Designing an antibody Fv against a KilA-N DNA-binding domain-containing protein

Target, a KilA-N DNA-binding domain-containing protein from the FCB group: MAKVKNSIKLVLPDEAVISRIYLIRGKKVMLDRDLAEMYGVETRVLNQAVQRNIDRFPKDFIFQLSIKEFENWKSQTVISNSVKMGLRKRPFAFTEQGVSMLSGVLNSAIAVQVHIQIIRIFTKMRDVVDQ

Starting Fv: VH: DVQLQESGPSLVKPSQTLSLTCSVTGDSVSNDFWSWIRKFPGNRLEYMGYVFDEELLFYNPSLKSRISITRDTSKNQYYLDLNSVTTEDTATYYCANVRGEYWGQGTLVTVSA VL: DIVLTQSPATLSVTPGNSVSLSCRASQSIGDRLHWYQQKSHESPRLLIKFANTLESGIPSRFSGSGSGTDFTLSINSVETEDFGMYFCQQAQQQPRTFGGGTKLEIK

This is the structural model for those sequences.
């Protein structure tokens, strides 16, 4: 029996992915917890993969939210869910280049499919905003 | 421009704890993964471990019962503690970020009675 | 632990000539091999990352190649400032490990 149930995360509509793209430090980013959900892994597993491959993530690919950025992000999202989650650790944020690198280090068919969707959305957003 | 500087004793007695400090300037210690590496006589390098925070860290299994790497964001420093040292821990100790872009000058620590 | 074997242990060269230094891994490490230079009384300096990517600020006479288990650092037209020790480091598997080094010296 193959464990491919998480590959069905490709049913996530583009609008749901777009709502998980934030503007922080003037950059379009996605957070570790949202990326982990889309890849079908725990956030800790995602962050351990980054840790083992940190040489591939220069500081313009990944950064941890500052305390102020984290509090601001919490105020902009649904607070009732954050109370249930017990958010204590500040997320890592991944730029478009960071998301691209993350796909390579996860090395799975799920990561490739999710990555293609995310990059197409980033490209579309760039074409509309920059023009 | 990021700079690292090791500080601490140059002589430690066997069975004591070796404690070194790495002072970071030009960046916040909270913004990177920070490591300790040592060079033994005869040019052998050993990767001791690294820290980002209490969840994202690594200790070389050859040292894991003796080693602790911690950080202090208010002082912008990170630390090496190596317990129960022997003469075989005599080496030049370097602090460096894990990507290897920035290194301290190195500090020679001699373990002898 | 992954063992990296560097050869030769010492390499004598006249400035202006080109050289190649070898690093061999005990198992496949893909492209996760970095090269460092360490001159006398200095700290290590990152030269090449991921087998073939030149670090910013490193002269273009340095280049790297290889994948899997066999890796090469090449210095085209060695300059007097290039003499010193060269170490490879693998980053595929924790703990990261270093090779024993190659001493590049003036002939």

The site combined a helical stretch of the target (N47, Q48, Q51, R52, I54, D55, R56), strand residues I62, Q64 and F92, and loop residues F57, P58, K59, K89 and R90. It offered several positive charges, an acidic D55 and some hydrophobic surface.

Antibody residues are marked VH or VL, and unmarked residues belong to the target. Numbering is sequential along each chain and follows no antibody scheme. All structures and changes in binding described here were computed, not measured. Each variant was built on the running best, initially the starting Fv, and compared with it.

1. VH Y50R replaced a CDR-H2 tyrosine that packed against the target's Q51 and hydrogen-bonded to it. The mutation was predicted to diminish binding sharply and was dropped. No reliable pose emerged, so the new contacts were unknown. A flexible, charged arginine may have been a poor substitute for a flat ring beside this neutral amide.

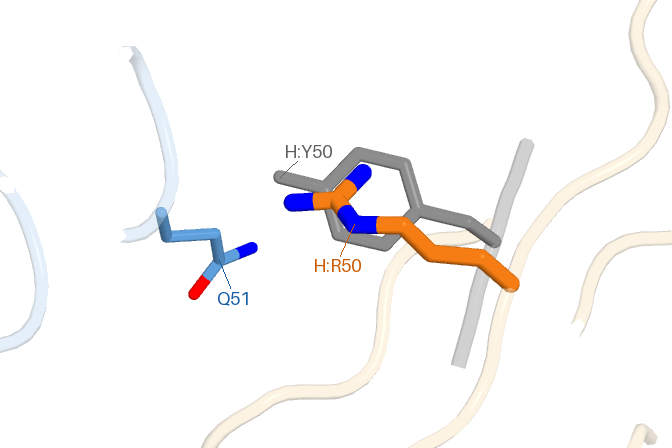
VH Y50R beside target Q51, with the old side chain in gray, the new one in orange and target residues in blue. These views use one predicted model apiece and draw its polar contacts as dashes; the text follows the consensus of the predictions, so the two can differ.

2. VH S30E changed a CDR-H1 serine that only grazed the target's Q64. The modelled interface improved, and the variant became the running best. The glutamate formed a salt bridge with R90, probably because it supplied both the reach and the negative charge that serine lacked. R90 also lay near VH R71 in the starting complex, so an acid here may have eased that repulsion.

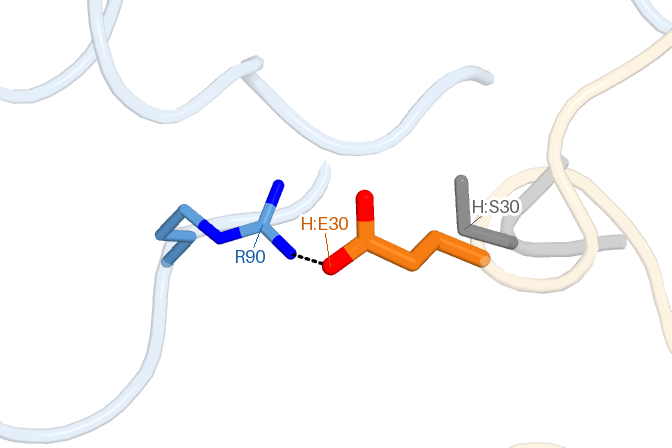
VH S30E with target R90.

3. VL R32N/T53Q combined two mutations. In CDR-L1, VL R32 hydrogen-bonded to the target's N53 but sat close to the like-charged R56, while VL T53 in CDR-L2 had no lasting contact. Together they were predicted to boost binding, and both were carried forward. VL N32 just brushed R56, and VL Q53 made no stable contact. Elsewhere, VH R99 stopped packing on I54 and VL H34 lost its hydrogen bond to D55. Relief of charge repulsion plausibly outweighed the losses, although neither mutation was tested alone.

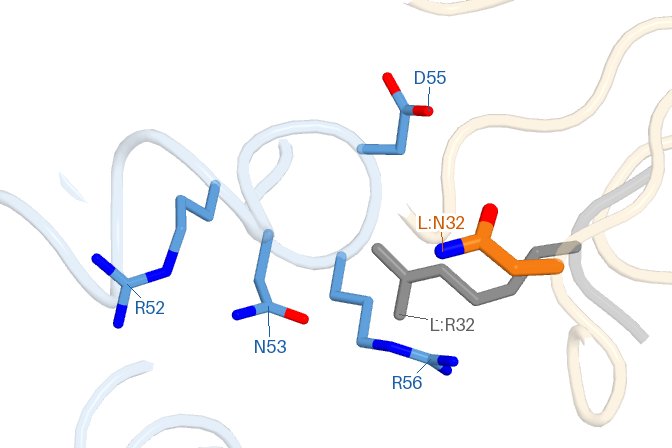
VL R32N with target R52, N53, D55 and R56.

4. VH V98I/R99T altered neighbors in CDR-H3. The valine rested against the target's I54, and the arginine packed on P58 and hydrogen-bonded to the backbone of F57. The pair was predicted to destabilize the complex severely and was discarded. The variant could not be placed on the target with confidence. Threonine may have been too short to reach that backbone, or isoleucine may have crowded I54, but the two effects could not be separated.

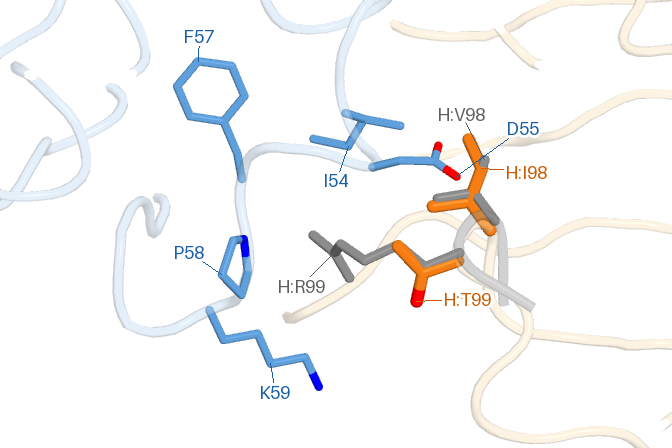
VH V98I/R99T with target I54, D55, F57, P58 and K59.

5. VL N52S shortened a CDR-L2 residue that had no persistent contact with the target. Predicted binding was essentially unchanged, and the asparagine stayed. Serine made no regular contact either, suggesting that this exchange of small polar side chains lay too far from the target to matter.

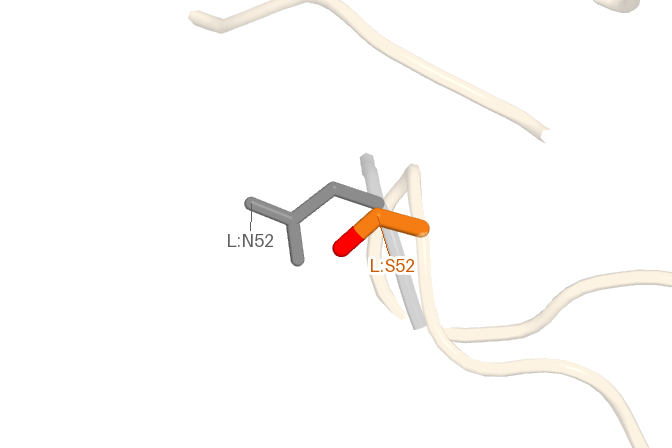
VL N52S, with no target residue close enough to be drawn.

6. VH N31E introduced an acid in CDR-H1, where the asparagine took part in a backbone hydrogen bond with the target's K59. The modelled interface neither improved nor deteriorated appreciably, so the running best stood. The glutamate paired with R25 instead. Trading one polar contact for another may have brought no net gain, especially since an exposed salt bridge must compete with water.

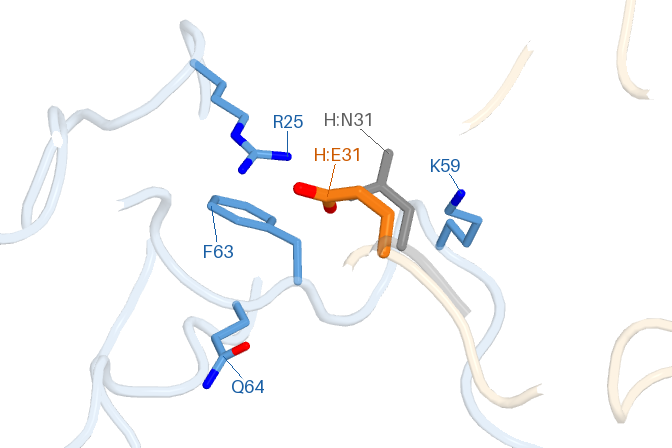
VH N31E with target R25, K59, F63 and Q64.

7. VL D31G removed the CDR-L1 side chain that formed a salt bridge with the target's R56. This was predicted to diminish binding, and the aspartate was retained. Glycine had no dependable contact with the target. VL H34 regained its hydrogen bond to D55, but that apparently did not make up for the lost charge pair.

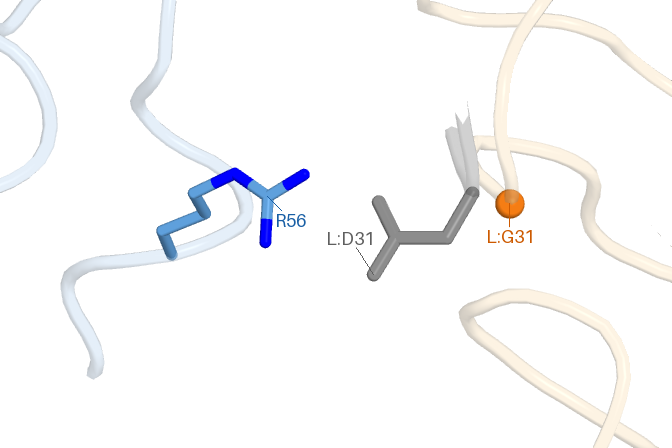
VL D31G with target R56.

8. VL A91V/R96P changed CDR-L3, where the alanine lightly touched the target's R52 and D55 and the arginine formed a salt bridge with D55. The modelled interface deteriorated greatly, and neither mutation was kept. The Fv adopted a different pose, with the valine against A16 and the proline against E15. Losing the partner for D55 could have unseated it, though proline's backbone constraint or valine's added bulk might also have contributed.

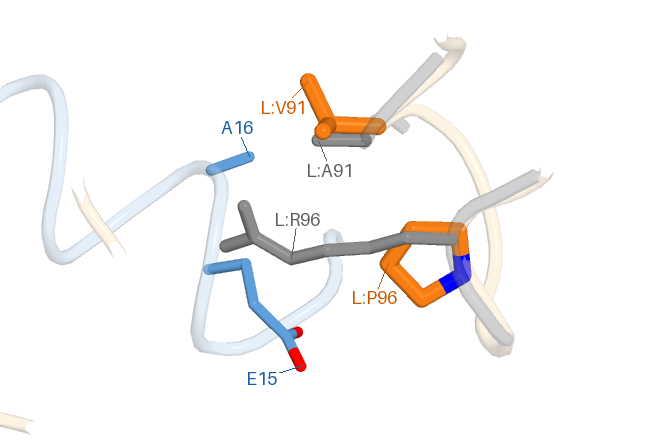
VL A91V/R96P with target E15 and A16, the old binder superimposed on the new pose.

9. VH L56E put a charge in place of a CDR-H2 leucine that nestled against the target's N47, Q51 and F92. The complex was predicted to be less stable, and the leucine remained. The glutamate formed a salt bridge with K89, and the VL H34 hydrogen bond to D55 returned. K89 already had acidic partners in VH D53 and VH E55, so another was probably worth less than the packing it replaced.

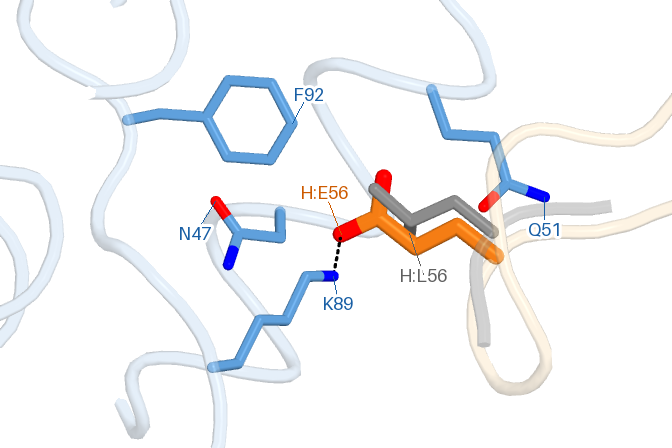
VH L56E with target N47, Q51, K89 and F92.

10. VH D27V exchanged a CDR-H1 aspartate, salt-bridged to the target's K59, for a hydrophobic residue of similar size. Predicted binding fell steeply, and the variant was set aside. It yielded no trustworthy pose. Valine cannot pair with a lysine's charge, which suggests that the salt bridge helped hold this loop on the target.

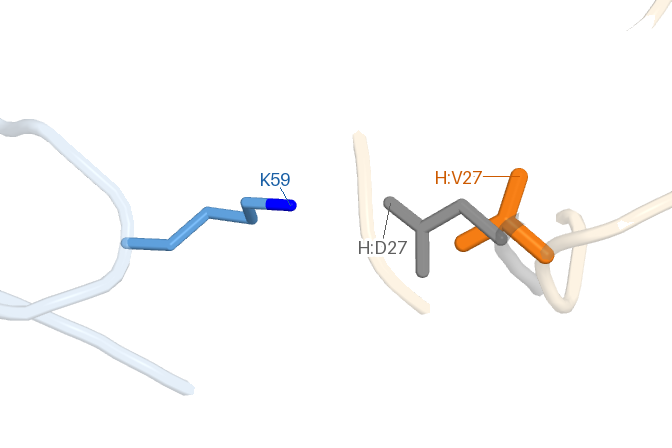
VH D27V with target K59.

11. VH D32F/VL A91L placed a larger hydrophobic residue in each chain. In the running best, VH D32 in CDR-H1 made only slight contact with the target's K59, and VL A91 in CDR-L3 skimmed R52 and D55. The combination was predicted to destabilize the complex greatly and was not pursued. Its pose was too uncertain to interpret. Either residue may have added bulk where there was little room, and phenylalanine also removed a negative charge near K59.

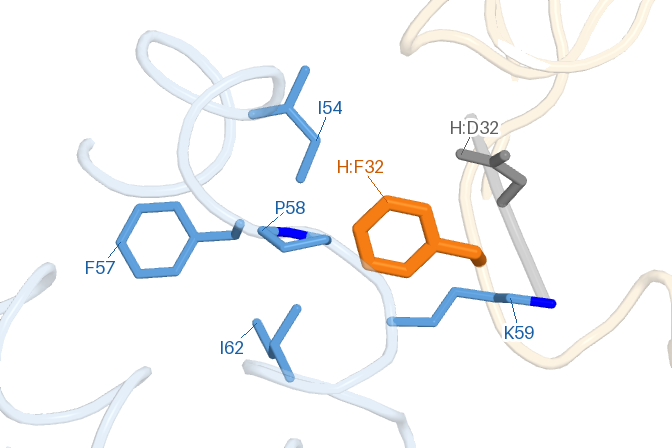
VH D32F with target I54, F57, P58, K59 and I62.

12. VL D31Y offered an aromatic ring in place of the aspartate paired with the target's R56. The modelled interface deteriorated, leaving the running best as it was. Tyrosine can stack against arginine, but here it found no lasting contact, although VL H34 again bonded to D55. Since glycine and tyrosine both fared worse, the missing charge was a likelier cause than size.

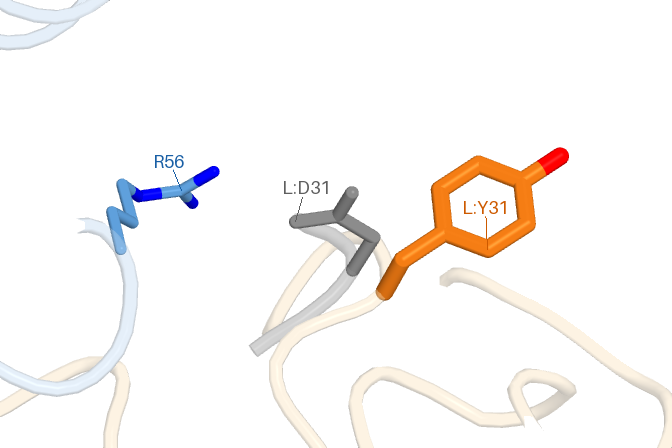
VL D31Y with target R56.

13. VH Y50W enlarged the CDR-H2 ring that lay against the target's Q51 and hydrogen-bonded to it. A large loss of binding was predicted, and the tyrosine was kept. No convincing pose was found. Taken with the arginine variant, this suggested that the position needed tyrosine's particular size and shape, and that aromatic character alone was not enough.

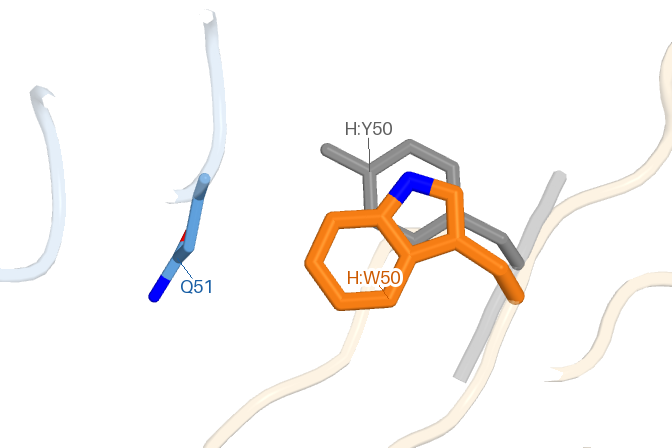
VH Y50W with target Q51.

14. VH E55M swapped a CDR-H2 glutamate, salt-bridged to the target's K89, for an uncharged side chain of similar length. The mutation was predicted to diminish binding drastically and went no further. Methionine still lay against K89 but could not complement its charge. The charge pair therefore seemed to matter much more than contact alone, even with VH D53 available to the same lysine.

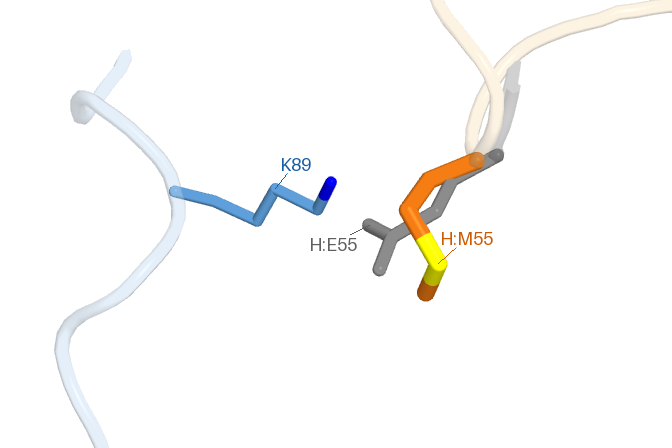
VH E55M with target K89.

15. VH F33W enlarged a CDR-H1 ring that packed against the target's Q51 and I54. It was predicted to stabilize the complex and became the running best. Tryptophan kept that packing, extended it to F92 and hydrogen-bonded to Q51. VH R99 settled back onto I54, while VH Y50 gave up its hydrogen bond to Q51. The indole probably suited this partly polar patch because it offered both a broader face and an NH donor.

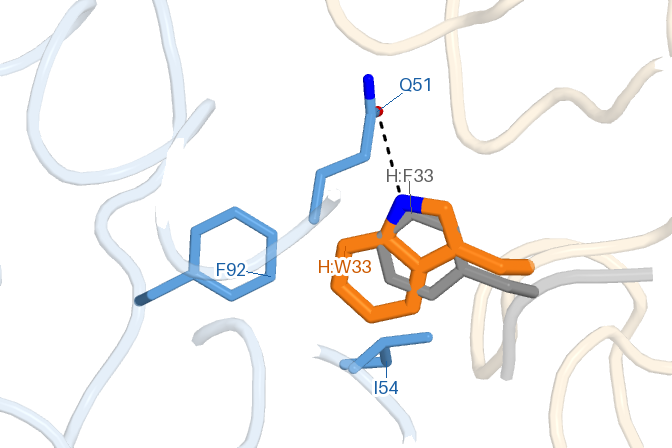
VH F33W with target Q51, I54 and F92.

16. VH R99M replaced the CDR-H3 arginine that leaned on the target's I54 and hydrogen-bonded to the backbone of F57. The modelled interface deteriorated badly, so the arginine stayed. Methionine packed on D55 instead. VH W33 lost its hydrogen bond to Q51 and its packing on F92, and VH N31 lost its backbone hydrogen bond with K59, although VH Y50 gained one to the backbone of Q51. As may also have happened with threonine, losing arginine's long hydrogen-bonding side chain appeared to unsettle the wider interface.

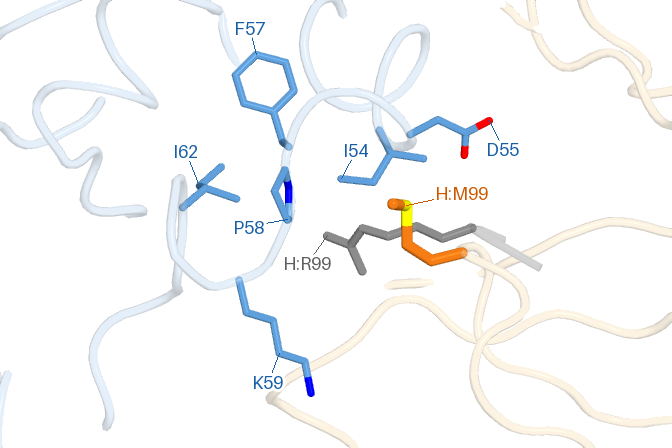
VH R99M with target I54, D55, F57, P58, K59 and I62.

The best design overall came from variant 15 and carried VH S30E/F33W and VL R32N/T53Q. It was predicted to bind far better than the starting Fv, with a confidently modelled interface.

Final Fv: VH: DVQLQESGPSLVKPSQTLSLTCSVTGDSVENDWWSWIRKFPGNRLEYMGYVFDEELLFYNPSLKSRISITRDTSKNQYYLDLNSVTTEDTATYYCANVRGEYWGQGTLVTVSA VL: DIVLTQSPATLSVTPGNSVSLSCRASQSIGDNLHWYQQKSHESPRLLIKFANQLESGIPSRFSGSGSGTDFTLSINSVETEDFGMYFCQQAQQQPRTFGGGTKLEIK

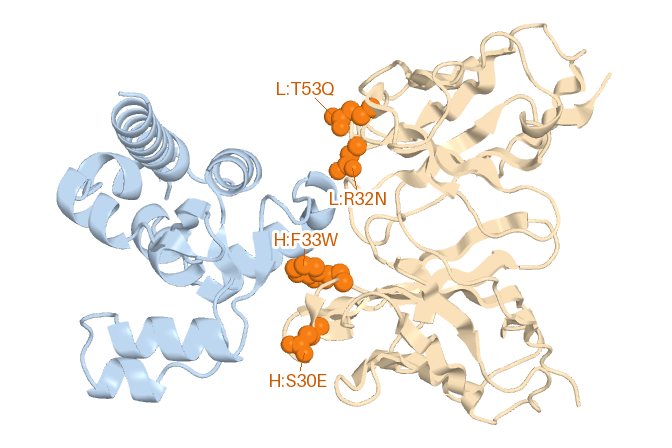
The whole final complex, with the target in pale blue, the Fv in pale orange and the side chains that differ from the start as orange spheres.

The predictions favored acidic side chains facing the target's positive charges: VH D27 at K59, VH E30 at R90, VH E55 at K89 and VL D31 at R56. VH D32 and VH D53 also paired with K59 and K89, respectively, though neither was tested alone. The acidic D55 was met by VL R96, which was changed only as part of a pair.

Around Q51, I54 and F92, the predictions favored closely fitted packing, with tryptophan at VH 33, tyrosine at VH 50 and leucine at VH 56, alongside VH F52 and VH V98. At VH 99 they favored arginine, which could both lie against I54 and reach the backbone of F57.

The changes to avoid, by these predictions, were neutralizing the acids that held salt bridges, substituting VH Y50 or VH R99, and trading leucine's packing for another charge pair. More tentatively, because the evidence came from combined mutations, they argued against a positive charge at VL 32 beside R56 and against extra bulk at VL 91.